The target was a MoaD/ThiS family protein from Solidesulfovibrio.

Target sequence: MSRAVSVRLLAGLARQAASAPPDGRLDLADGETVASLAARCGVDPAAVGTVLVNGRAAGPEVRLAPGDDVVFVPPITGG

Starting antibody Fv, with heavy (HC) and light (LC) chains each numbered sequentially: VH: DVQLQESGPSLVKPSQTLSLTCSVTGDSITSRGWSWIRKFPGNRLEYMGYVSNDGDTHYNPSLKSRISITRDTSKNQYYLDLNSVTTEDTATYYCANDNLKYWGQGTLVTVSA VL: DIVLTQSPATLSVTPGNSVSLSCRASQSILELVHWYQQKSHESPRLLIKYADELMSGIPSRFRGRGRGTRFRLSINSVETEDFGMYFCQQSLGDPPTFGGGTKLEIK

Structure prediction before any mutation:
């Protein structure tokens, strides 16, 4: 079966990410990280507050594995 | 298909250590993280902590001084140790994967003298 | 901790009627809320993740919505197998937390 991850771009990030997969699944490249996945989805790293991998905060260097659930969260500010 | 099964004693005396095992089939425990959750009488659920695919742990701060989650990759099992239990630790204990999609059946642990 | 408050605590319904369950967060959690069903003597079952994404195998009569601090789980035309407890859970804050539950029971 495919080596895919599940990707969700919350609210404002979805509008920016023209390359985001329509079914929320993206085949995992060898050595894929949070940062490289964001680039493939067209997400500006500066627009992301937090990335959750399997429900936990993950930095840009974190390597992804098949079956990971990746959520890009915009900054959570008082406004 | 991923399946999880809790095992361990159903009765533990106060001040002792509650020790549970989760046996995982259908996935390697090094491929992702794994969690422990408990449900108290009265339907209150509490997230206890997890062990990551790399073996790192993260615990609910309310339990941090008493909890330990470990794993044995050769047996494809991970474990919960909860020290210095009281009757307030009586609950049904569940193992689950890190995104809480796959849960074990749960095991009731009663803490009583 | 982020507190999730579910209401009502108990909801009595005749099969065939529709219901809506509420979950309110003590602070914004964006759409990072998930809904579980737990029937008697069973483990929790994930129904909906990220407020509105229905899990595979869950009947389409279940629908979630909400963002920020207010979330709802709707069940169109309740069936007898739907009775049980329903919990919301947030995954933005550390630790993850659950609501106190809504018991869905037959009227």
């Amino acid at each position: 079966m495919s080596r895919a991850v599940s990707v969700r771009l919350l609210a404002g990030l979805a509008r920016q990410a023209a390359s985001a997969p329509p079914d929320g699944r993206l085949d995992l490249a060898d050595g894929e990280t949070v940062a490289s996945l964001a680039a493939r989805c067209g997400v500006d790293p500066a627009a992301v507050g937090t990335v959750l991998v399997n429900g936990r905060a993950a930095g840009p260097e974190v390597r992804l594995a098949p079956g990971d659930d990746v959520v890009f969260v915009p900054p959570i500010t008082g406004g | 298909d991923v399946q999880l099964q809790e095992s361990g004693p159903s009765l533990v005396k106060p001040s002792q250590t509650l020790s549970l095992t989760c046996s995982v089939t259908g996935d390697s425990i090094t491929s992702r993280g794994w969690s422990w959750i408990r449900k108290f009488p009265g339907n209150r659920l509490e997230y206890m902590g997890y062990v990551s695919n790399d073996g790192d742990t993260h615990y609910n701060p309310s339990l941090k001084s008493r909890i330990s989650i470990t794993r044995d990759t050769s047996k494809n099992q991970y474990y919960l140790d909860l020290n210095s239990v009281t009757t307030e630790d009586t609950a049904t204990y569940y193992c689950a994967n890190d995104n809480l999609k796959y849960w074990g059946q749960g095991t009731l642990v009663t803490v009583s003298a | 901790d982020i507190v999730l408050t579910q209401s009502p605590a108990t909801l009595s319904v005749t099969p065939g009627n529709s219901v809506s369950l509420s979950c309110r967060a003590s602070q914004s959690i964006l759409e990072l809320v998930h809904w579980y069903q737990q029937k008697s003597h069973e483990s929790p079952r994930l129904l909906i993740k990220y407020a509105d994404e229905l899990m595979s195998g869950i009947p389409s009569r279940f629908r979630g919505r909400g963002r920020g601090t207010r979330f709802r789980l709707s069940i169109n035309s309740v069936e007898t197998e739907d009775f049980g407890m329903y919990f919301c859970q947030q995954s933005l804050g550390d630790p993850p937390t659950f609501g106190g539950g809504t018991k869905l029971e037959i009227k």

All structures and binding effects described here were predicted by computation, not measured.

The first variant was HC Y50->K + HC D98->E. In the starting design, HC Y50 in CDR-H2 lay against target R56, while HC D98 in CDR-H3 touched and hydrogen-bonded to target N54. This variant was predicted to bind less strongly. It could not be placed reliably on the target, but lysine may have brought an unwelcome positive charge toward R56, and the longer glutamate may have fitted N54 poorly. The starting design remained the running best.

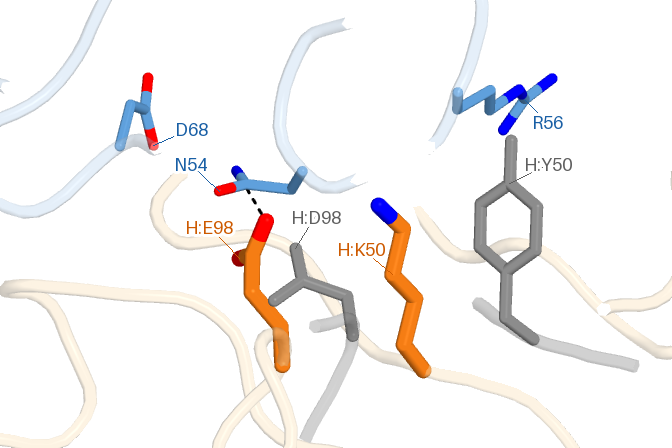
HC Y50->K and HC D98->E near target N54, R56 and D68, with old side chains in gray, new ones in orange and target residues in blue. The close-ups each come from a single predicted structure, whose polar contacts are dashed; the text counts only contacts that most of the models share.

HC Y50->S + LC Y50->R replaced the tyrosine beside target R56 and another in CDR-L2, which covered target R8, D69 and V71 and hydrogen-bonded to D69. Under these substitutions, the predicted affinity moved downward. The binding geometry was uncertain. Serine offers far less surface than a ring, and arginine, though complementary to D69, could have been repelled by R8.

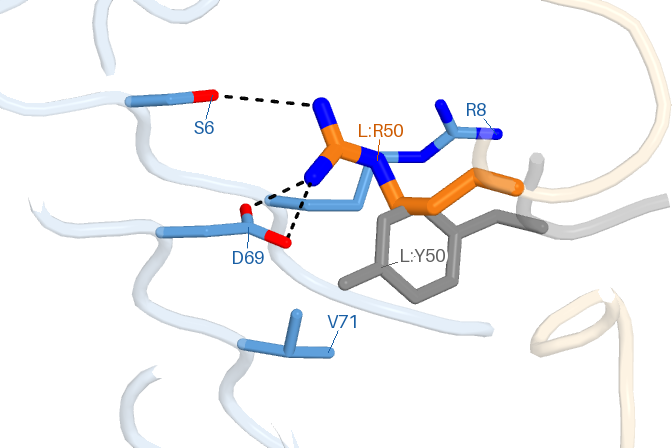
LC Y50->R with target S6, R8, D69 and V71.

In HC S52->R + LC S91->V, the CDR-H2 serine had no consistent target contact, and the CDR-L3 serine only grazed target L52 and G55. For this variant, the predicted affinity improved. HC R52 reached target V62, while LC V91 kept the same light contacts. Arginine's long side chain may have added buried surface, and valine may have suited the nonpolar L52, but their contributions could not be separated. Both entered the running best.

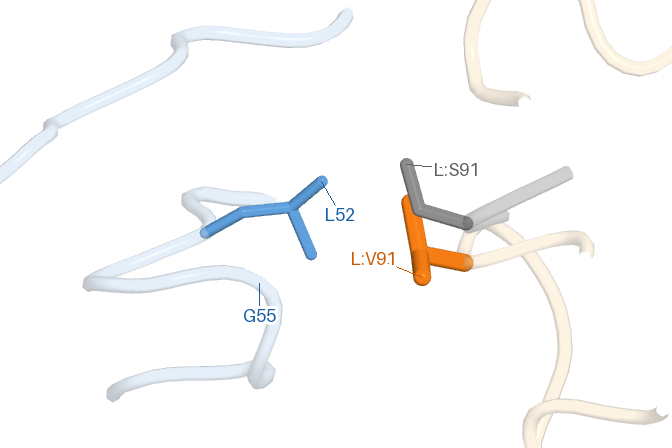
LC S91->V beside target L52 and G55.

LC Y50->N + LC L92->S altered the tyrosine over target R8, D69 and V71 and a CDR-L3 leucine that rested on target I76. The variant was predicted to bind much less strongly. No dependable model of the complex emerged. Small polar side chains would be expected to leave V71 and I76 poorly covered.

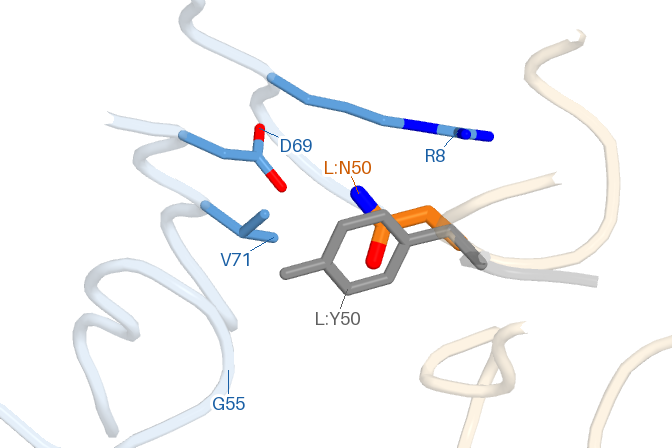
LC Y50->N with target R8, G55, D69 and V71.

HC S35->L + LC L32->W enlarged two residues. HC S35 in CDR-H1 brushed target R56, and LC L32 in CDR-L1 sat in a hydrophobic patch formed by target L10, L52 and V73. Under this pair, the computed affinity moved sharply downward. The new contacts could not be established, although crowding was plausible at either site, particularly with a rigid indole in a space that had accommodated leucine.

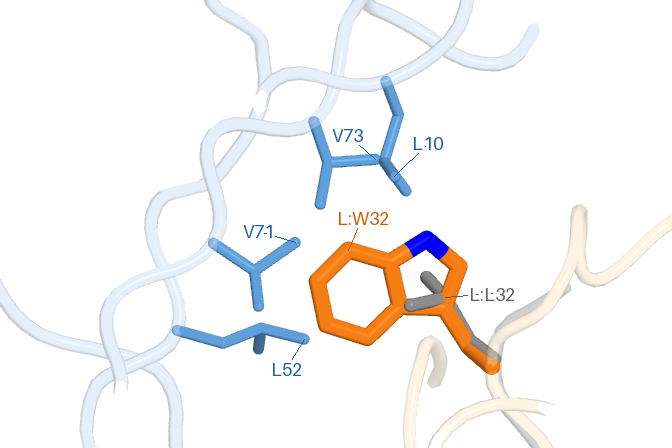
LC L32->W, laid onto the earlier design's pose, with target L10, L52, V71 and V73.

Next came HC R32->K + HC N99->A. HC R32 in CDR-H1 made glancing contact with target N54 and D68, and HC N99 in CDR-H3 leaned on N54. The predicted affinity held steady. HC K32 skimmed target P66, HC A99 still met N54, and LC L30 gained contact with target L10. Keeping the charge at one site and the contact at the other may have left little net change. Neither substitution was retained at this point.

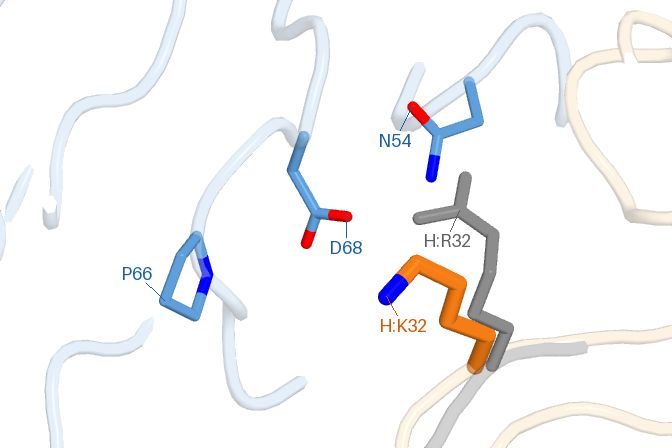
HC R32->K near target N54, P66 and D68.

HC R52->Y + HC N99->S replaced the arginine against target V62 and the asparagine against target N54. This variant was computed to bind less strongly. HC Y52 touched target A58 and V62 and hydrogen-bonded to the backbone of A57, while HC S99 stayed against N54. These contacts did not explain the decline, a reminder that an added hydrogen bond need not improve a design.

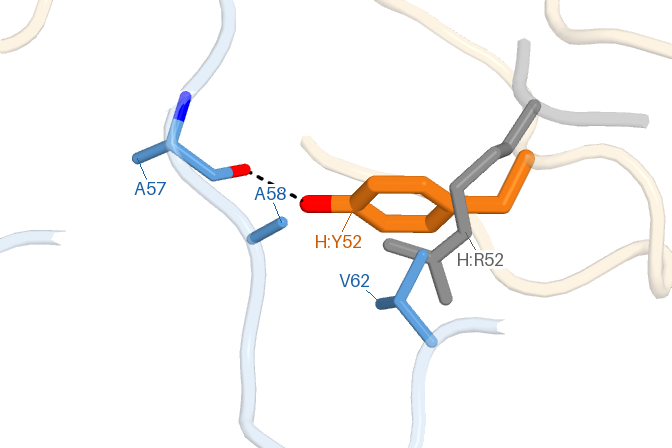
HC R52->Y with target A57, A58 and V62.

LC L30->N + LC L92->F changed two leucines, in CDR-L1 and CDR-L3, that both contacted target I76. Under these substitutions, the predicted affinity fell steeply. The model did not settle on a convincing arrangement. Asparagine would be a poor partner for an aliphatic surface, and phenylalanine, though hydrophobic, may have had the wrong shape.

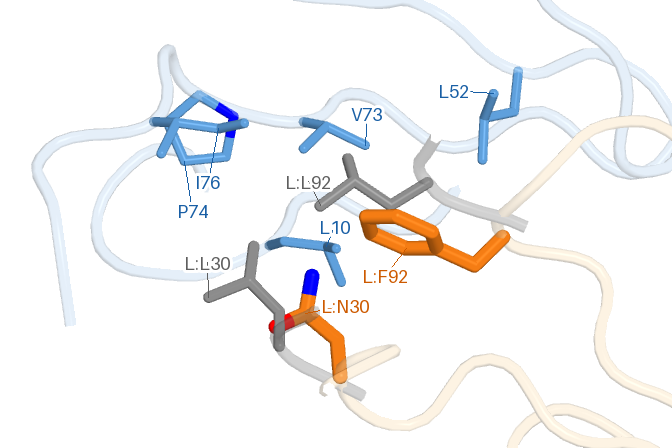
LC L30->N and LC L92->F with target L10, L52, V73, P74 and I76.

HC N99->A + LC S28->N revisited the residue against target N54 and changed a CDR-L1 serine that had no regular partner. For this variant, the computed affinity improved. HC A99 preserved the N54 contact, and LC N28 lightly touched target I76 and G79. The extra reach of asparagine may have helped, but the alanine had only been tried alongside other substitutions, so its share was unknown. Both joined the running best.

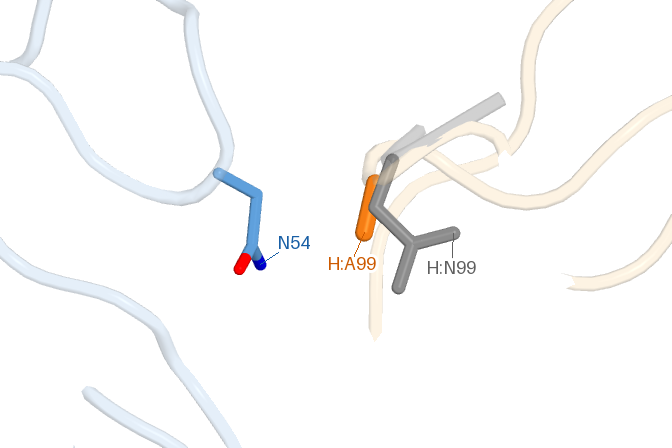
HC N99->A beside target N54.

LC N28->G + LC L32->M removed the side chain grazing target I76 and G79 and replaced the leucine among target L10, L52 and V73. The variant was predicted to bind less strongly. LC G28 made no lasting contact, LC M32 lay against target V71 instead, and LC L30 lost I76. Flexible methionine may have filled the patch less well than branched leucine, and glycine may have loosened the loop.

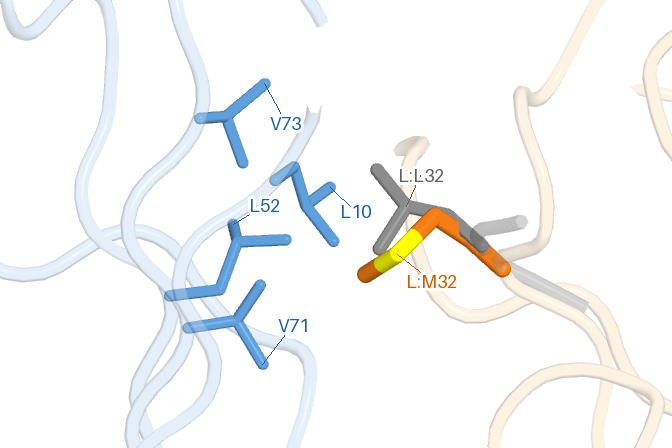
LC L32->M with target L10, L52, V71 and V73.

In HC S31->R + HC R52->Y, the CDR-H1 serine had just reached target A65, and the arginine had rested on target V62. Under this pair, the modelled affinity moved far downward. HC R31 remained marginal at A65, and HC Y52 again bonded to the target A57 backbone, this time without covering V62. HC Y47 lost a hydrogen bond to target R56, and HC A99 lost N54, suggesting that the heavy chain had shifted unfavorably.

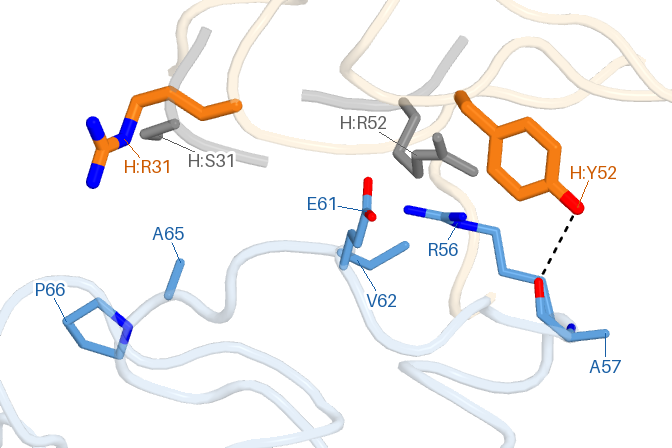
HC R52->Y and HC S31->R with target R56, A57, E61, V62, A65 and P66.

HC R52->K + LC Y50->D substituted the arginine on target V62 and the tyrosine spanning target R8, D69 and V71. The predicted affinity declined markedly. HC K52 scarcely reached V62. LC D50 formed a salt bridge with R8 but also sat close to the negative D69. Repulsion and the loss of the ring probably outweighed the new ion pair, since a site bearing both charges can reward and penalize the same side chain.

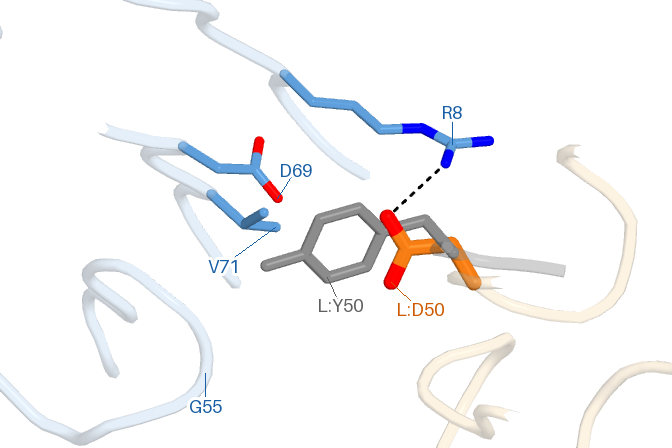
LC Y50->D with target R8, G55, D69 and V71.

HC R52->K + LC L32->H again changed the partner of target V62, now together with the leucine on target L10, L52 and V73. This variant was predicted to bind far less strongly. Its position on the target was unresolved. A polar imidazole would be costly to bury among aliphatic residues, and lysine may again have covered V62 poorly.

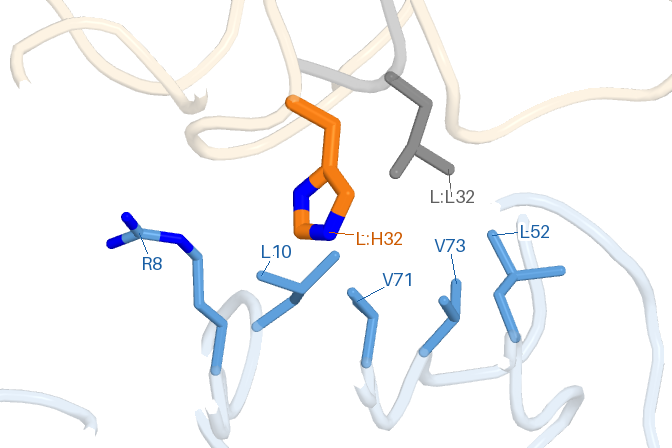
LC L32->H with target R8, L10, L52, V71 and V73.

LC D52->G + LC L92->I altered a CDR-L2 aspartate at the fringe of target R8 and the leucine against target I76. Under these substitutions, the predicted affinity moved upward. LC G52 had no stable contact, whereas LC I92 lay against target T50 and V73. Isoleucine branches nearer the backbone, which may have suited that strand surface, though an effect of glycine on its loop could not be excluded. Both were carried into the running best.

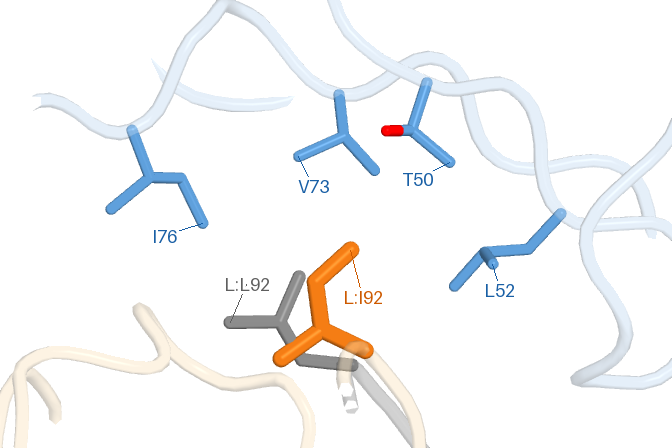
LC L92->I with target T50, L52, V73 and I76.

HC D98->Y + LC Y50->D replaced the hydrogen-bond partner of target N54 and the tyrosine over target R8, D69 and V71. For this variant, the computed affinity declined greatly. No trustworthy binding mode was found. Tyrosine may have been too bulky beside N54, while aspartate would again have placed a negative charge near D69.

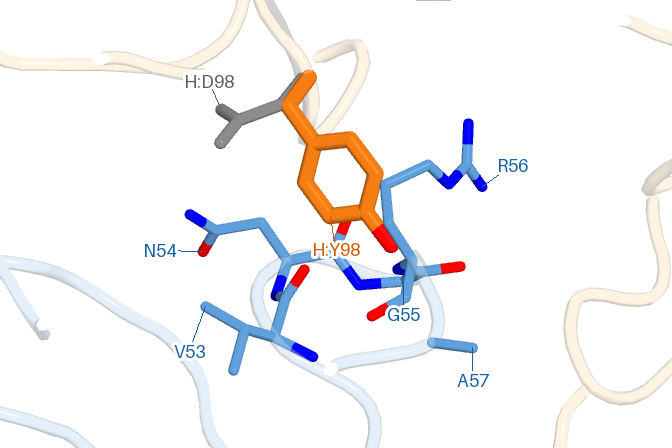
HC D98->Y, laid onto the earlier design's pose, with target V53, N54, G55, R56 and A57.

HC D98->E + HC L100->N lengthened the acid bonded to target N54 and changed a CDR-H3 leucine that had no persistent target contact. The variant was computed to bind less strongly. HC E98 touched N54 and R56 and made a backbone hydrogen bond with R56, to which HC N100 also bonded. The hydrogen bond to N54, however, was gone. That bond may have mattered more than its replacements, or the leucine may have supported the loop.

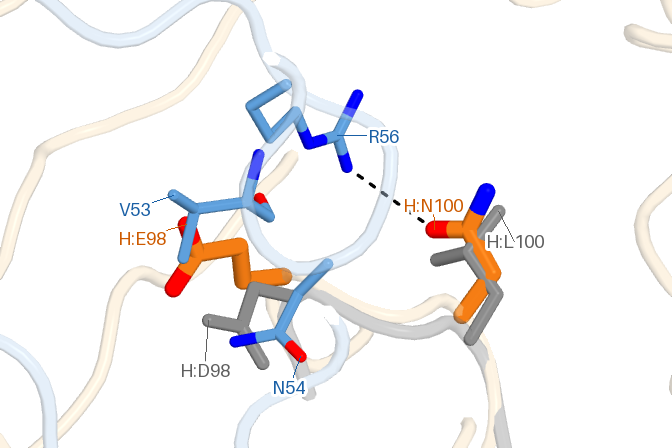
HC D98->E and HC L100->N with target V53, N54 and R56.

HC D98->Q + LC I92->L changed the same aspartate at target N54 and restored leucine in place of the isoleucine on target T50 and V73. Under this pair, the predicted affinity dropped substantially. HC Q98 touched N54 and R56 but hydrogen-bonded to the target V53 backbone instead. LC L92 returned to target I76, and LC P96 gained contact with R56. The new contacts apparently could not make up for the N54 bond and the isoleucine's fit.

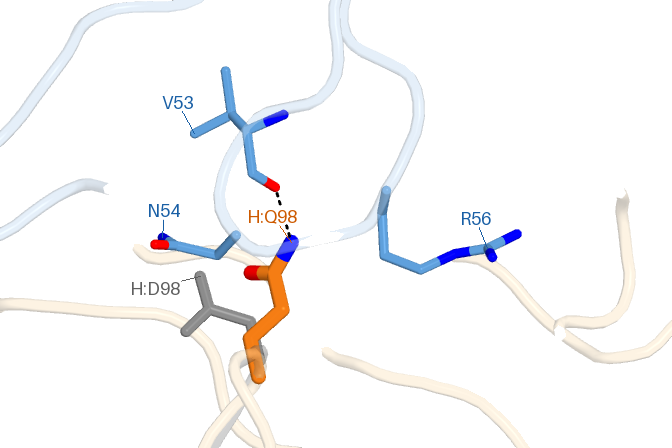
HC D98->Q with target V53, N54 and R56.

HC S31->L + HC A99->E replaced the serine at the edge of target A65 and the alanine against target N54. The predicted affinity was essentially unchanged. HC L31 remained peripheral, and HC E99 came near the like-charged target D69. HC R52 gained a salt bridge with target E61, while LC L32 lost target L52. Gains and losses may have cancelled, and the running best was kept.

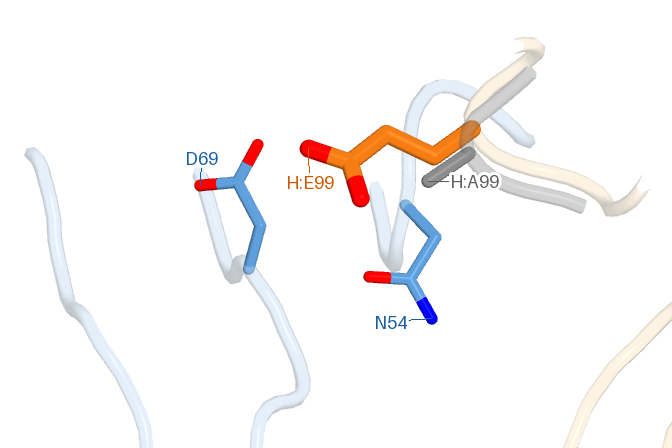
HC A99->E near target N54 and D69.

The overall best design carried HC S52->R + HC N99->A + LC S28->N + LC D52->G + LC S91->V + LC L92->I. It was predicted to bind much better than the starting design, with moderate confidence in its modelled interface.

Final sequence: VH: DVQLQESGPSLVKPSQTLSLTCSVTGDSITSRGWSWIRKFPGNRLEYMGYVRNDGDTHYNPSLKSRISITRDTSKNQYYLDLNSVTTEDTATYYCANDALKYWGQGTLVTVSA VL: DIVLTQSPATLSVTPGNSVSLSCRASQNILELVHWYQQKSHESPRLLIKYAGELMSGIPSRFRGRGRGTRFRLSINSVETEDFGMYFCQQVIGDPPTFGGGTKLEIK

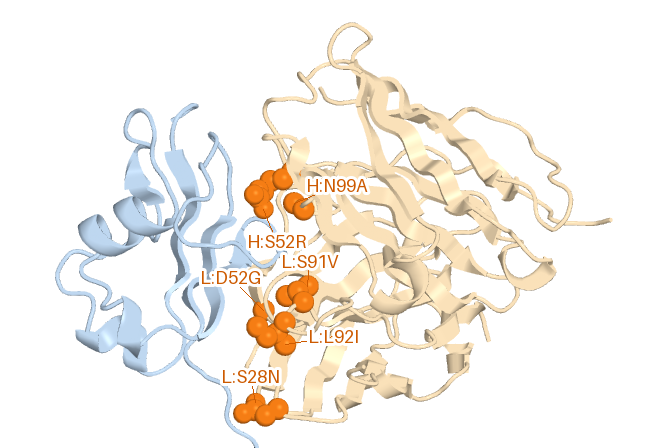
The final complex, with the target in pale blue, the binder in pale orange and side chains that differ from the start as orange spheres.

The predictions favored aliphatic side chains on the target's hydrophobic surface: LC L32 against L10, L52 and V73, LC L30 against L10, P74 and I76, and LC I92 against T50 and V73, with LC N28 at the rim by I76. At the mixed site of target R8, D69 and V71, they favored a neutral aromatic residue that could hydrogen-bond, LC Y50, flanked by LC K49 paired with D69 and LC E53 paired with R8. On the heavy chain, they favored a short acid, HC D98, bonded to target N54, with alanine tolerated beside it, tyrosines at HC 47 and 50 against target R56, and arginine at HC 52 reaching target V62.

The predictions argued against aromatic or polar replacements for LC L30, L32 and I92, charged or small residues at LC 50, longer side chains at HC 98, and lysine or tyrosine at HC 52. Because substitutions were always made in pairs, these preferences remained inferences. In general, the favored variants preserved the central contacts and adjusted the fit around them.